The target was a GNAT family protein from Streptosporangium, or possibly one domain of it: MPPDTAGHPSRPLTRGSVTVRPWTRHDVAFLSMVSSLETNPWAPVPLGLSAAQWLSELEATADRGDLGFIIEVQGVEADESAGITGSAGITGKADDAGRDTRPAPAGLLTLGAFDPHHRVAEITGYWVLPRLRGRGVAATAIDLVTGWAIASLGYARIQIFTRPDNVGSRVAALRAGFAEEGVLRSFVEVAGERSDAVVLSRVHPVSPVPTERNAPRALDAADQAPAHLR

The starting design was a 76-residue minibinder: MKLDYSDKEALLAYLDEFEEYIKTAEHVPRSEVIEAVQAINVLNKRKDVSEEDKESLFELRYYLLKNYPVGFLNGN

Computed backbone of the complex, before any changes:
């Protein structure tokens, strides 16, 4: 059983224009839009499902203990999203001059694959609206959820697996403070072809001097990371 | 072993075999679950998959998501 199977964060997680909150049944319109927009079978979202079907799948994963999140972004309007630096909504609260700059759904993120015995969890998928990619939205969401999972759920390691050619995913994780640990050769088969997986992780710093019984292995174990990650 | 994702009948046949396999398997490798879920995604975008087949695909996908972690290709 995961260490905290009951709970998403008690309050939304926020930094800058990005907010990460639990999914709810009220997100059905956003989920339907995501399903209709995405065409890449490698994307971490279902394709071709009705909103009701997708909601059922989110409930199934929640029953297994996964924590599903909606990524929201404020200060971005549809007709201005391509040129804006992302700071436009800092002063824009709901009652400002008649413009609605409140956060709007922009993506998804799932924390799952919990191993409470070893205190390991995984961000098993994240997705951001194509027009908002490359702006640090995913990286901010990954950082927020990872930091919360470490600080509030007590996890020691959060990990991500992705294809080597998924540069966007790798960059987002690196910007969120993850380290690339290596490549799992021939990890999966998709579309009749074998694919490697890049392993990325962010770990809880171990106290240098706990009790002798619980003393960590020396932090020199981090020196065993592949040289290209130092 | 190459699975042709452009071939509807090959994907459906693969998933039928996979469904039979998981009925008796004590452990299903995560990579095999990931492949099945991706094959279902591809079929769900097609216009020429019957509603009966889509219902069966949804039931299989639901079962897999309920019982296995299925995240590999993270990100946008």
């Amino acid at each position: 059983m995961p260490p905290d199977t009951a709970g998403h964060p008690s309050r939304p997680l926020t930094r800058g224009s990005v907010t990460v909150r639990p999914w709810t049944r009220h997100d059905v319109a956003f989920l339907s839009m995501v399903s209709s927009l995405e065409t890449n079978p490698w994307a971490p979202v279902p394709l071709g499902l009705s909103a009701a079907q997708w909601l059922s799948e989110l409930e199934a994963t929640a029953d297994r203990g996964d924590l599903g999140f909606i990524i929201e972004v404020q200060g971005v309007e549809a007709d201005e999203s391509a040129g804006i630096t992302g700071s436009a909504g800092i002063t824009g609260k709901a009652d400002d001059a008649g413009r609605d700059t409140r956060p709007a759904p922009a993506g998804l993120l799932t924390l799952g694959a919990f191993d409470p015995h070893h205190r390991v969890a995984e961000i098993t998928g994240y997705w951001v609206l194509p027009r908002l990619r490359g702006r640090g939205v995913a990286a901010t969401a990954i950082d927020l959820v990872t930091g919360w999972a470490i600080a509030s759920l007590g996890y020691a390691r959060i990990q991500i697996f992705t294809r080597p050619d998924n540069v966007g995913s790798r960059v987002a994780a690196l910007r969120a403070g993850f380290a690339e640990e290596g490549v799992l050769r021939s990890f999966v088969e998709v579309a009749g072809e074998r694919s490697d997986a890049v392993v990325l992780s962010r770990v809880h710093p171990v106290s240098p001097v706990p009790t002798e019984r619980n003393a960590p292995r020396a932090l020199d174990a981090a020196d065993q990371a592949p040289a290209h990650l130092r | 072993m190459k699975l042709d994702y452009s071939d509807k009948e090959a994907l459906l046949a693969y998933l039928d075999e996979f469904e039979e396999y998981i009925k008796t398997a004590e452990h299903v490798p995560r990579s095999e679950v990931i492949e099945a879920v991706q094959a279902i995604n591809v079929l769900n975008k097609r216009k020429d998959v019957s509603e009966e087949d889509k219902e069966s695909l949804f039931e299989l996908r639901y079962y897999l998501l309920k019982n296995y972690p299925v995240g590999f290709l993270n990100g946008n």

The site spanned the target's loop from T39 to L49, a helix bearing E57 and R64, and strands carrying E122, F161 and V188. The binder met it mainly with its second and third helices and its C-terminal tail. All complexes were modeled, and all binding outcomes were predicted rather than measured. Each trial altered the best design so far, called the template.

In the first trial, K to T at position 2, N to Y at 41 and G to L at 75 were predicted to compromise binding severely. Binder K2 had rested on target G192, while N41 had hydrogen-bonded to the backbone of target V45 and L47, and G75 to that of Y126. Larger side chains may have crowded these close approaches, but no reliable pose emerged to confirm it.

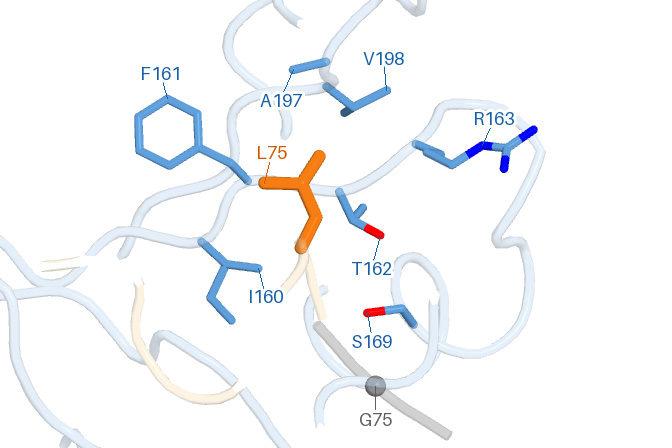
G to L at 75, overlaid on the earlier pose near target F161, R163 and S169, with the old residue gray, the new orange and the target blue. The close-ups each come from a single predicted structure, whose polar contacts are dashed; the text counts only contacts that most of the models share.

The modeling suggested that Y to R at position 5, F to A at 58 and N to Y at 74 greatly loosened binding. The variant could not be placed with confidence. It gave up rings that had lain against target V190 and A191 (Y5) and Q53 and E57 (F58), along with the N74 amide, which had bonded to the target's backbone.

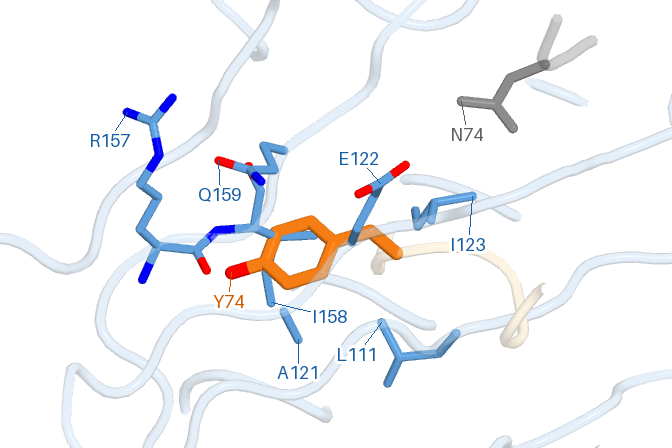
N to Y at 74, overlaid on the earlier pose near target E122, I123 and Q159.

With Y to W at position 5 and N to G at 76, recognition was expected to deteriorate. The tryptophan kept target A191 but lost V190, and the glycine let go of target R133. Binder N41, though unchanged, also lost its hydrogen bonds to the target loop, so the cost may have arisen partly at a distance.

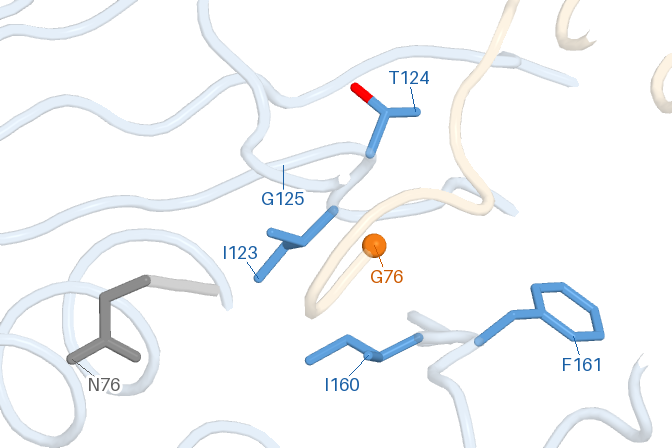
N to G at 76 near target T124, G125 and F161, with the old binder overlaid on the new pose.

With N to F at position 44, L to I at 73 and N to M at 74, computed affinity fell steeply. No credible pose remained. Both asparagines had hydrogen-bonded to target backbone, N44 at L47 and N74 at G125 and F161, which hydrophobic side chains could not reproduce. Binder L73 had lain against target W42 and R163.

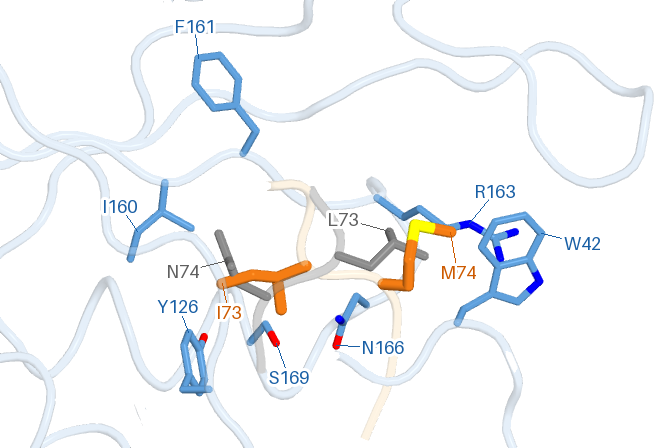
L to I at 73 and N to M at 74, near target W42, Y126 and F161.

For F to L at position 58, N to H at 74 and N to Q at 76, the prediction was much poorer binding. These milder replacements also left the pose uncertain. Histidine and glutamine could still form hydrogen bonds, but perhaps not with the geometry of the tail's asparagines, and leucine offered target Q53 and E57 less surface than phenylalanine.

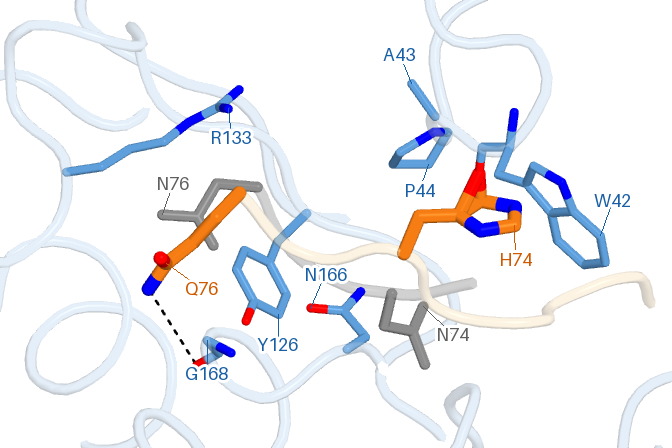
N to H at 74 and N to Q at 76, near target Y126, R133 and N166.

By the prediction, R to Y at position 61, P to Y at 69 and N to L at 74 badly compromised binding. The variant had no dependable pose. It lacked the charge for R61's salt bridge to target E57, the compact proline beside target A113 and, once again, the amide at 74.

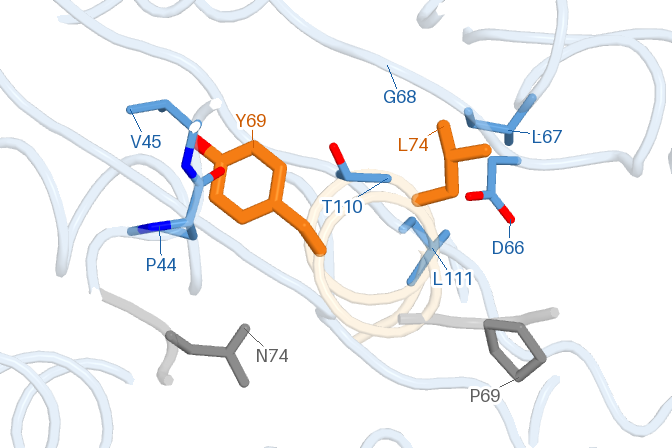
N to L at 74 and P to Y at 69, overlaid on the earlier pose near target P44, V45 and L111.

The calculation suggested that I to F at position 34, R to F at 61 and G to Q at 75 loosened binding drastically. Binder I34 had only grazed target V188. Losing R61's salt bridge or crowding the tail at 75 were plausible causes, though without a trustworthy pose neither could be established.

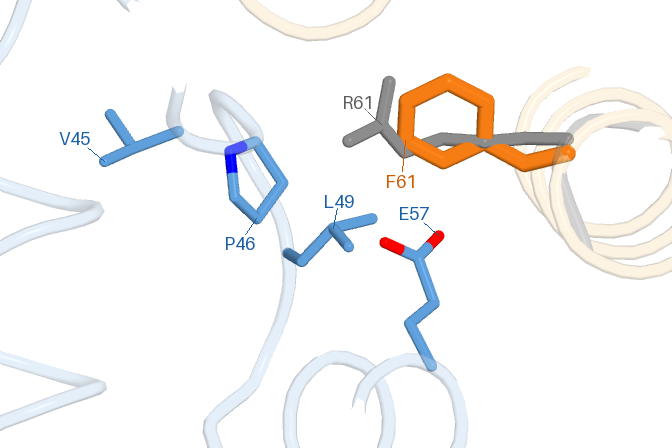
R to F at 61, overlaid on the earlier pose near target V45, P46, L49 and E57.

Given E to Q at position 35, K to M at 45 and L to M at 65, recognition was expected to improve greatly. Glutamine removed a negative charge near target E189, presumably easing repulsion. M45 kept the lysine's contact with target L47 and added T39, while M65 kept target E57 and R64 and added T61. Flexible, uncharged methionine seemed to suit both patches, although the three contributions could not be separated. This variant became the template.

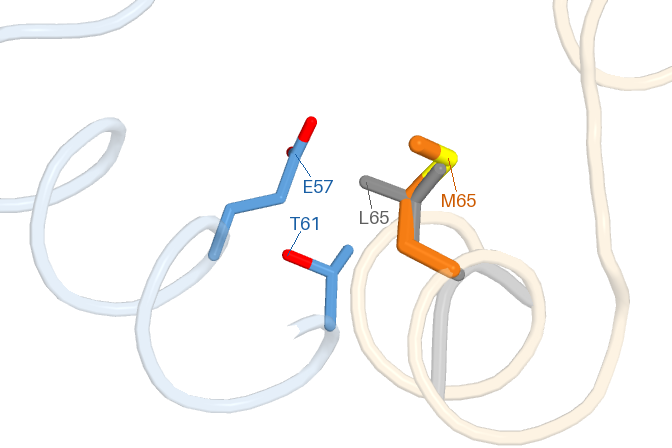
L to M at 65, beside target E57 and T61.

With G to A at position 71 and L to I at 73, modeled affinity dropped sharply. Alanine, like glycine, only brushed target E122 and T124. Isoleucine reached more target residues, including F187 and V188, but lost the backbone hydrogen bond to F161. Both replacements restricted backbone freedom, which may have mattered more than the added packing.

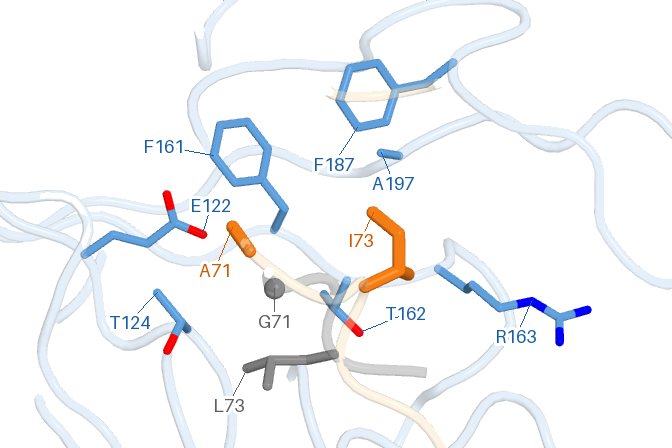
L to I at 73 and G to A at 71, near target E122, T124, F161 and F187.

The prediction for H to R at position 27, R to I at 30 and F to S at 72 was a severe deterioration in binding. No convincing pose was found. H27 had made no lasting contact, but R30 had formed a salt bridge with target E122, and F72 had nestled among target F161, R163, F187, V188 and A197. Serine was probably too small and polar for that space.

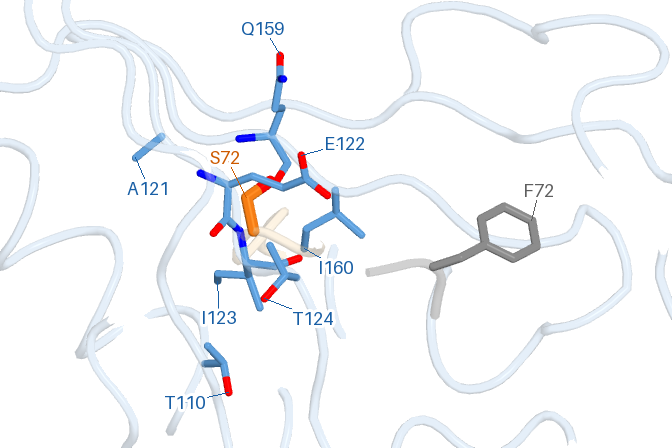
F to S at 72, overlaid on the earlier pose near target E122, T124 and Q159.

In the computed complex, Y to W at position 5 and L to I at 64 appeared to boost binding. The larger ring covered target A191 as well as G192, and binder L73 gained contact with target W42. Position 64 had no persistent target contact before or after. Tryptophan had accompanied a loss in the third trial, so its value may have depended on context. Both replacements entered the template.

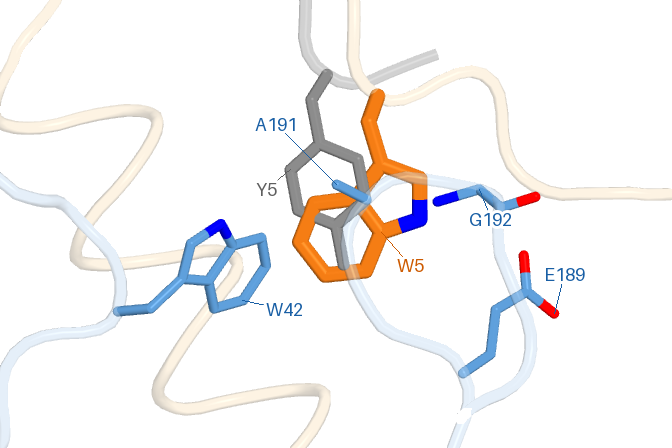
Y to W at 5, near target W42, E189, A191 and G192.

The modeled complex suggested that F to L at position 58, Y to K at 62 and P to Y at 69 loosened binding considerably. L58 retained target L49 and Q53, and Y69 added target R64 and G112. However, K62 kept A60 while losing S56 and E57, and binder R61 no longer packed against E57. A weaker hold on the target helix was one possible explanation.

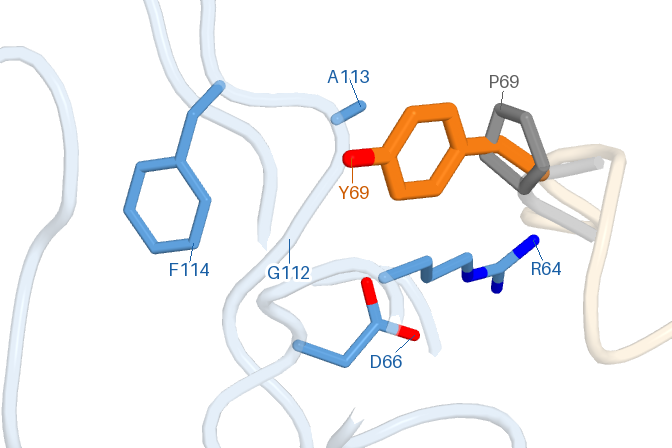
P to Y at 69, near target R64, G112 and A113.

With W to S at position 5 and G to R at 75, recognition was expected to deteriorate greatly. The binder adopted a different pose, in which S5 met target S152 instead of A191 and G192, and R75 found no stable partner. The lost ring or the bulkier tail could have dislodged it.

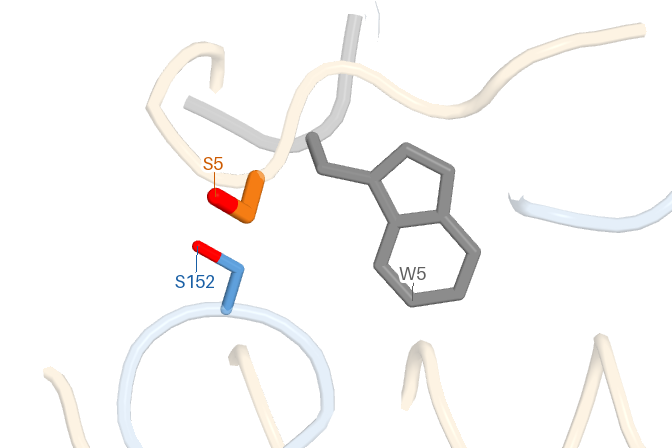
W to S at 5 beside target S152, with the old binder overlaid on the new pose.

With K to R at position 2 and A to E at 10, predicted affinity was essentially preserved. Arginine kept the positive charge and, like lysine, only skimmed target E189, while position 10 stayed off the interface. The template was retained.

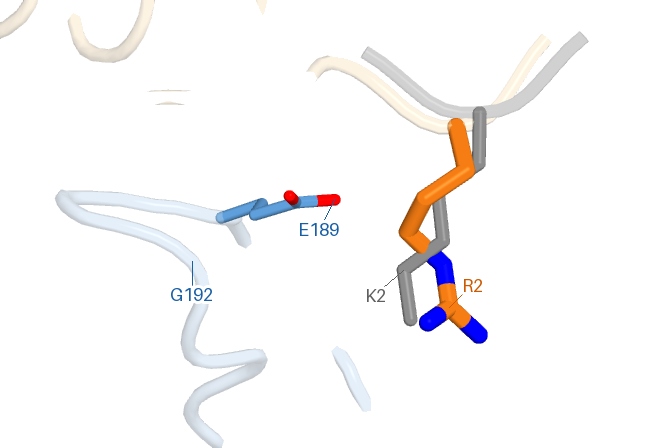
K to R at 2, near target E189 and G192.

For K to A at position 2, R to L at 30 and G to L at 75, the forecast was far weaker binding, and the pose was unresolved. K2's contacts had been marginal. The likelier causes were the missing salt bridge to target E122 and the bulk added where G75 had lightly touched target P44, Y126, N166 and S169.

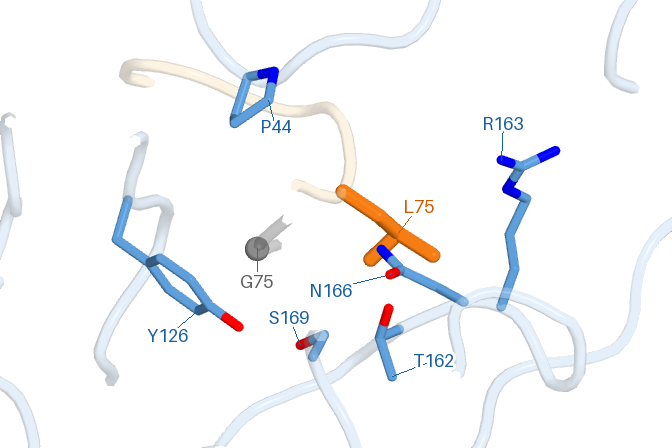
G to L at 75, overlaid on the earlier pose near target P44, Y126, N166 and S169.

By the calculation, V to I at position 70, F to G at 72 and L to Y at 73 seriously compromised binding. I70 remained peripheral. Glycine traded the phenylalanine's extensive packing for a backbone hydrogen bond to target E122, while Y73 bonded to target F161, S195 and D196. These polar gains apparently did not repay the loss of nonpolar contact.

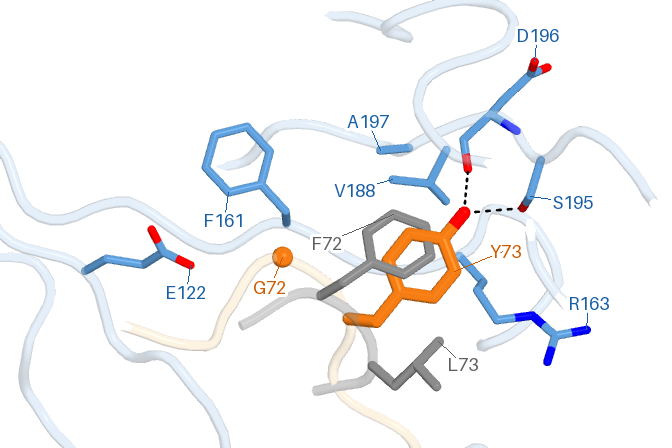
L to Y at 73 and F to G at 72, near target E122, F161, S195 and D196.

The modeled complex suggested that V to L at position 33, Y to K at 62 and N to G at 76 tightened binding. Position 33 stayed clear of the target. This time K62 kept all the tyrosine's packing partners and hydrogen-bonded to target S56, while G76 left target R133 to brush P44 and Y126. Binder R30 gained contact with target F161 and F187 as F72 withdrew from them. Both K62 and G76 had appeared in poorer variants, so neither was a dependable gain on its own. All three replacements were carried forward.

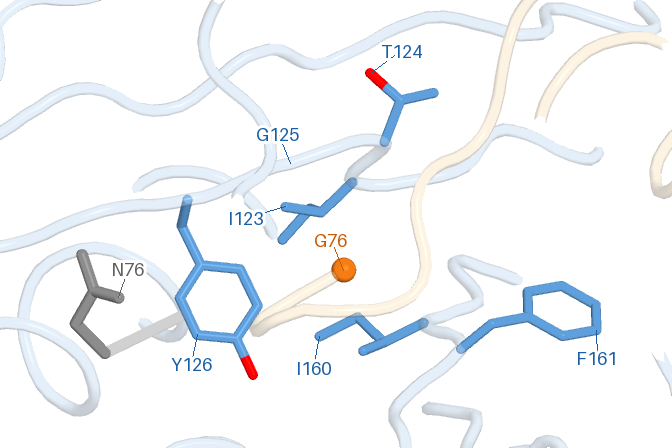
N to G at 76 near target T124, Y126 and F161, with the old binder overlaid on the new pose.

Given R to Q at position 30, K to Q at 66 and P to F at 69, recognition was expected to worsen greatly. The pose changed, and Q30 bonded to the backbone of target R64 in place of the salt bridge with E122. Positions 66 and 69, formerly against target A60 and A113, lost steady contact.

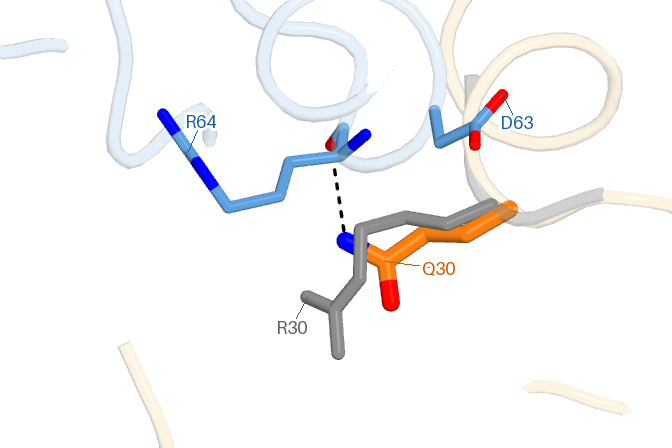
R to Q at 30 near target D63 and R64, with the old binder overlaid on the new pose.

The best design, predicted to bind far better than the start and with a confidently modeled interface, carried W5, L33, Q35, M45, K62, I64, M65 and G76: MKLDWSDKEALLAYLDEFEEYIKTAEHVPRSELIQAVQAINVLNMRKDVSEEDKESLFELRKYIMKNYPVGFLNGG

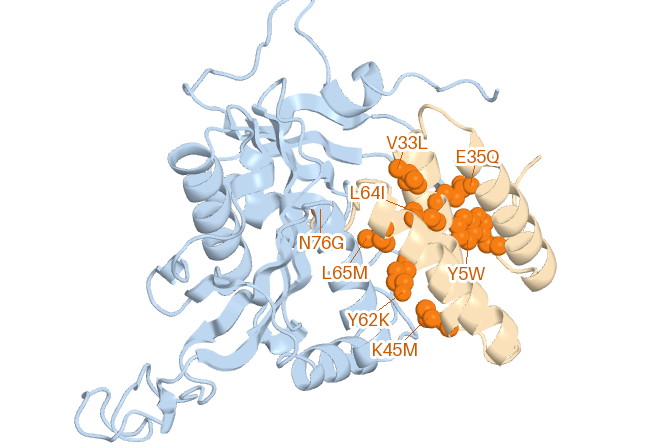
The final complex, with the target pale blue, the binder pale orange and the side chains that differ from the start as orange spheres.

Because replacements came in groups, the preferences of individual positions remained inferences. The predictions favored arginines at binder positions 30 and 61, paired with target E122 and E57, and a neutral residue at 35 near target E189. They favored keeping the amides Q38, N41 and N44, which bonded to the target's loop backbone between P41 and L47. Around these polar anchors they favored methionine at 45 and 65, aromatic rings at 5 and 58, and a long side chain at 62 able to lie along target S56, E57 and A60.

In the binder's tail, the predictions favored keeping P69, F72, L73, N74 and G75. In the best design, F72 paired with the backbone of target T124, L73 lay among F161, R163, F187 and A197, N74 bonded to N166, and G75 to S169. The changes to avoid were removing either salt bridge, shrinking F72, replacing N74 and enlarging G75, since every variant that did so was predicted to bind far worse.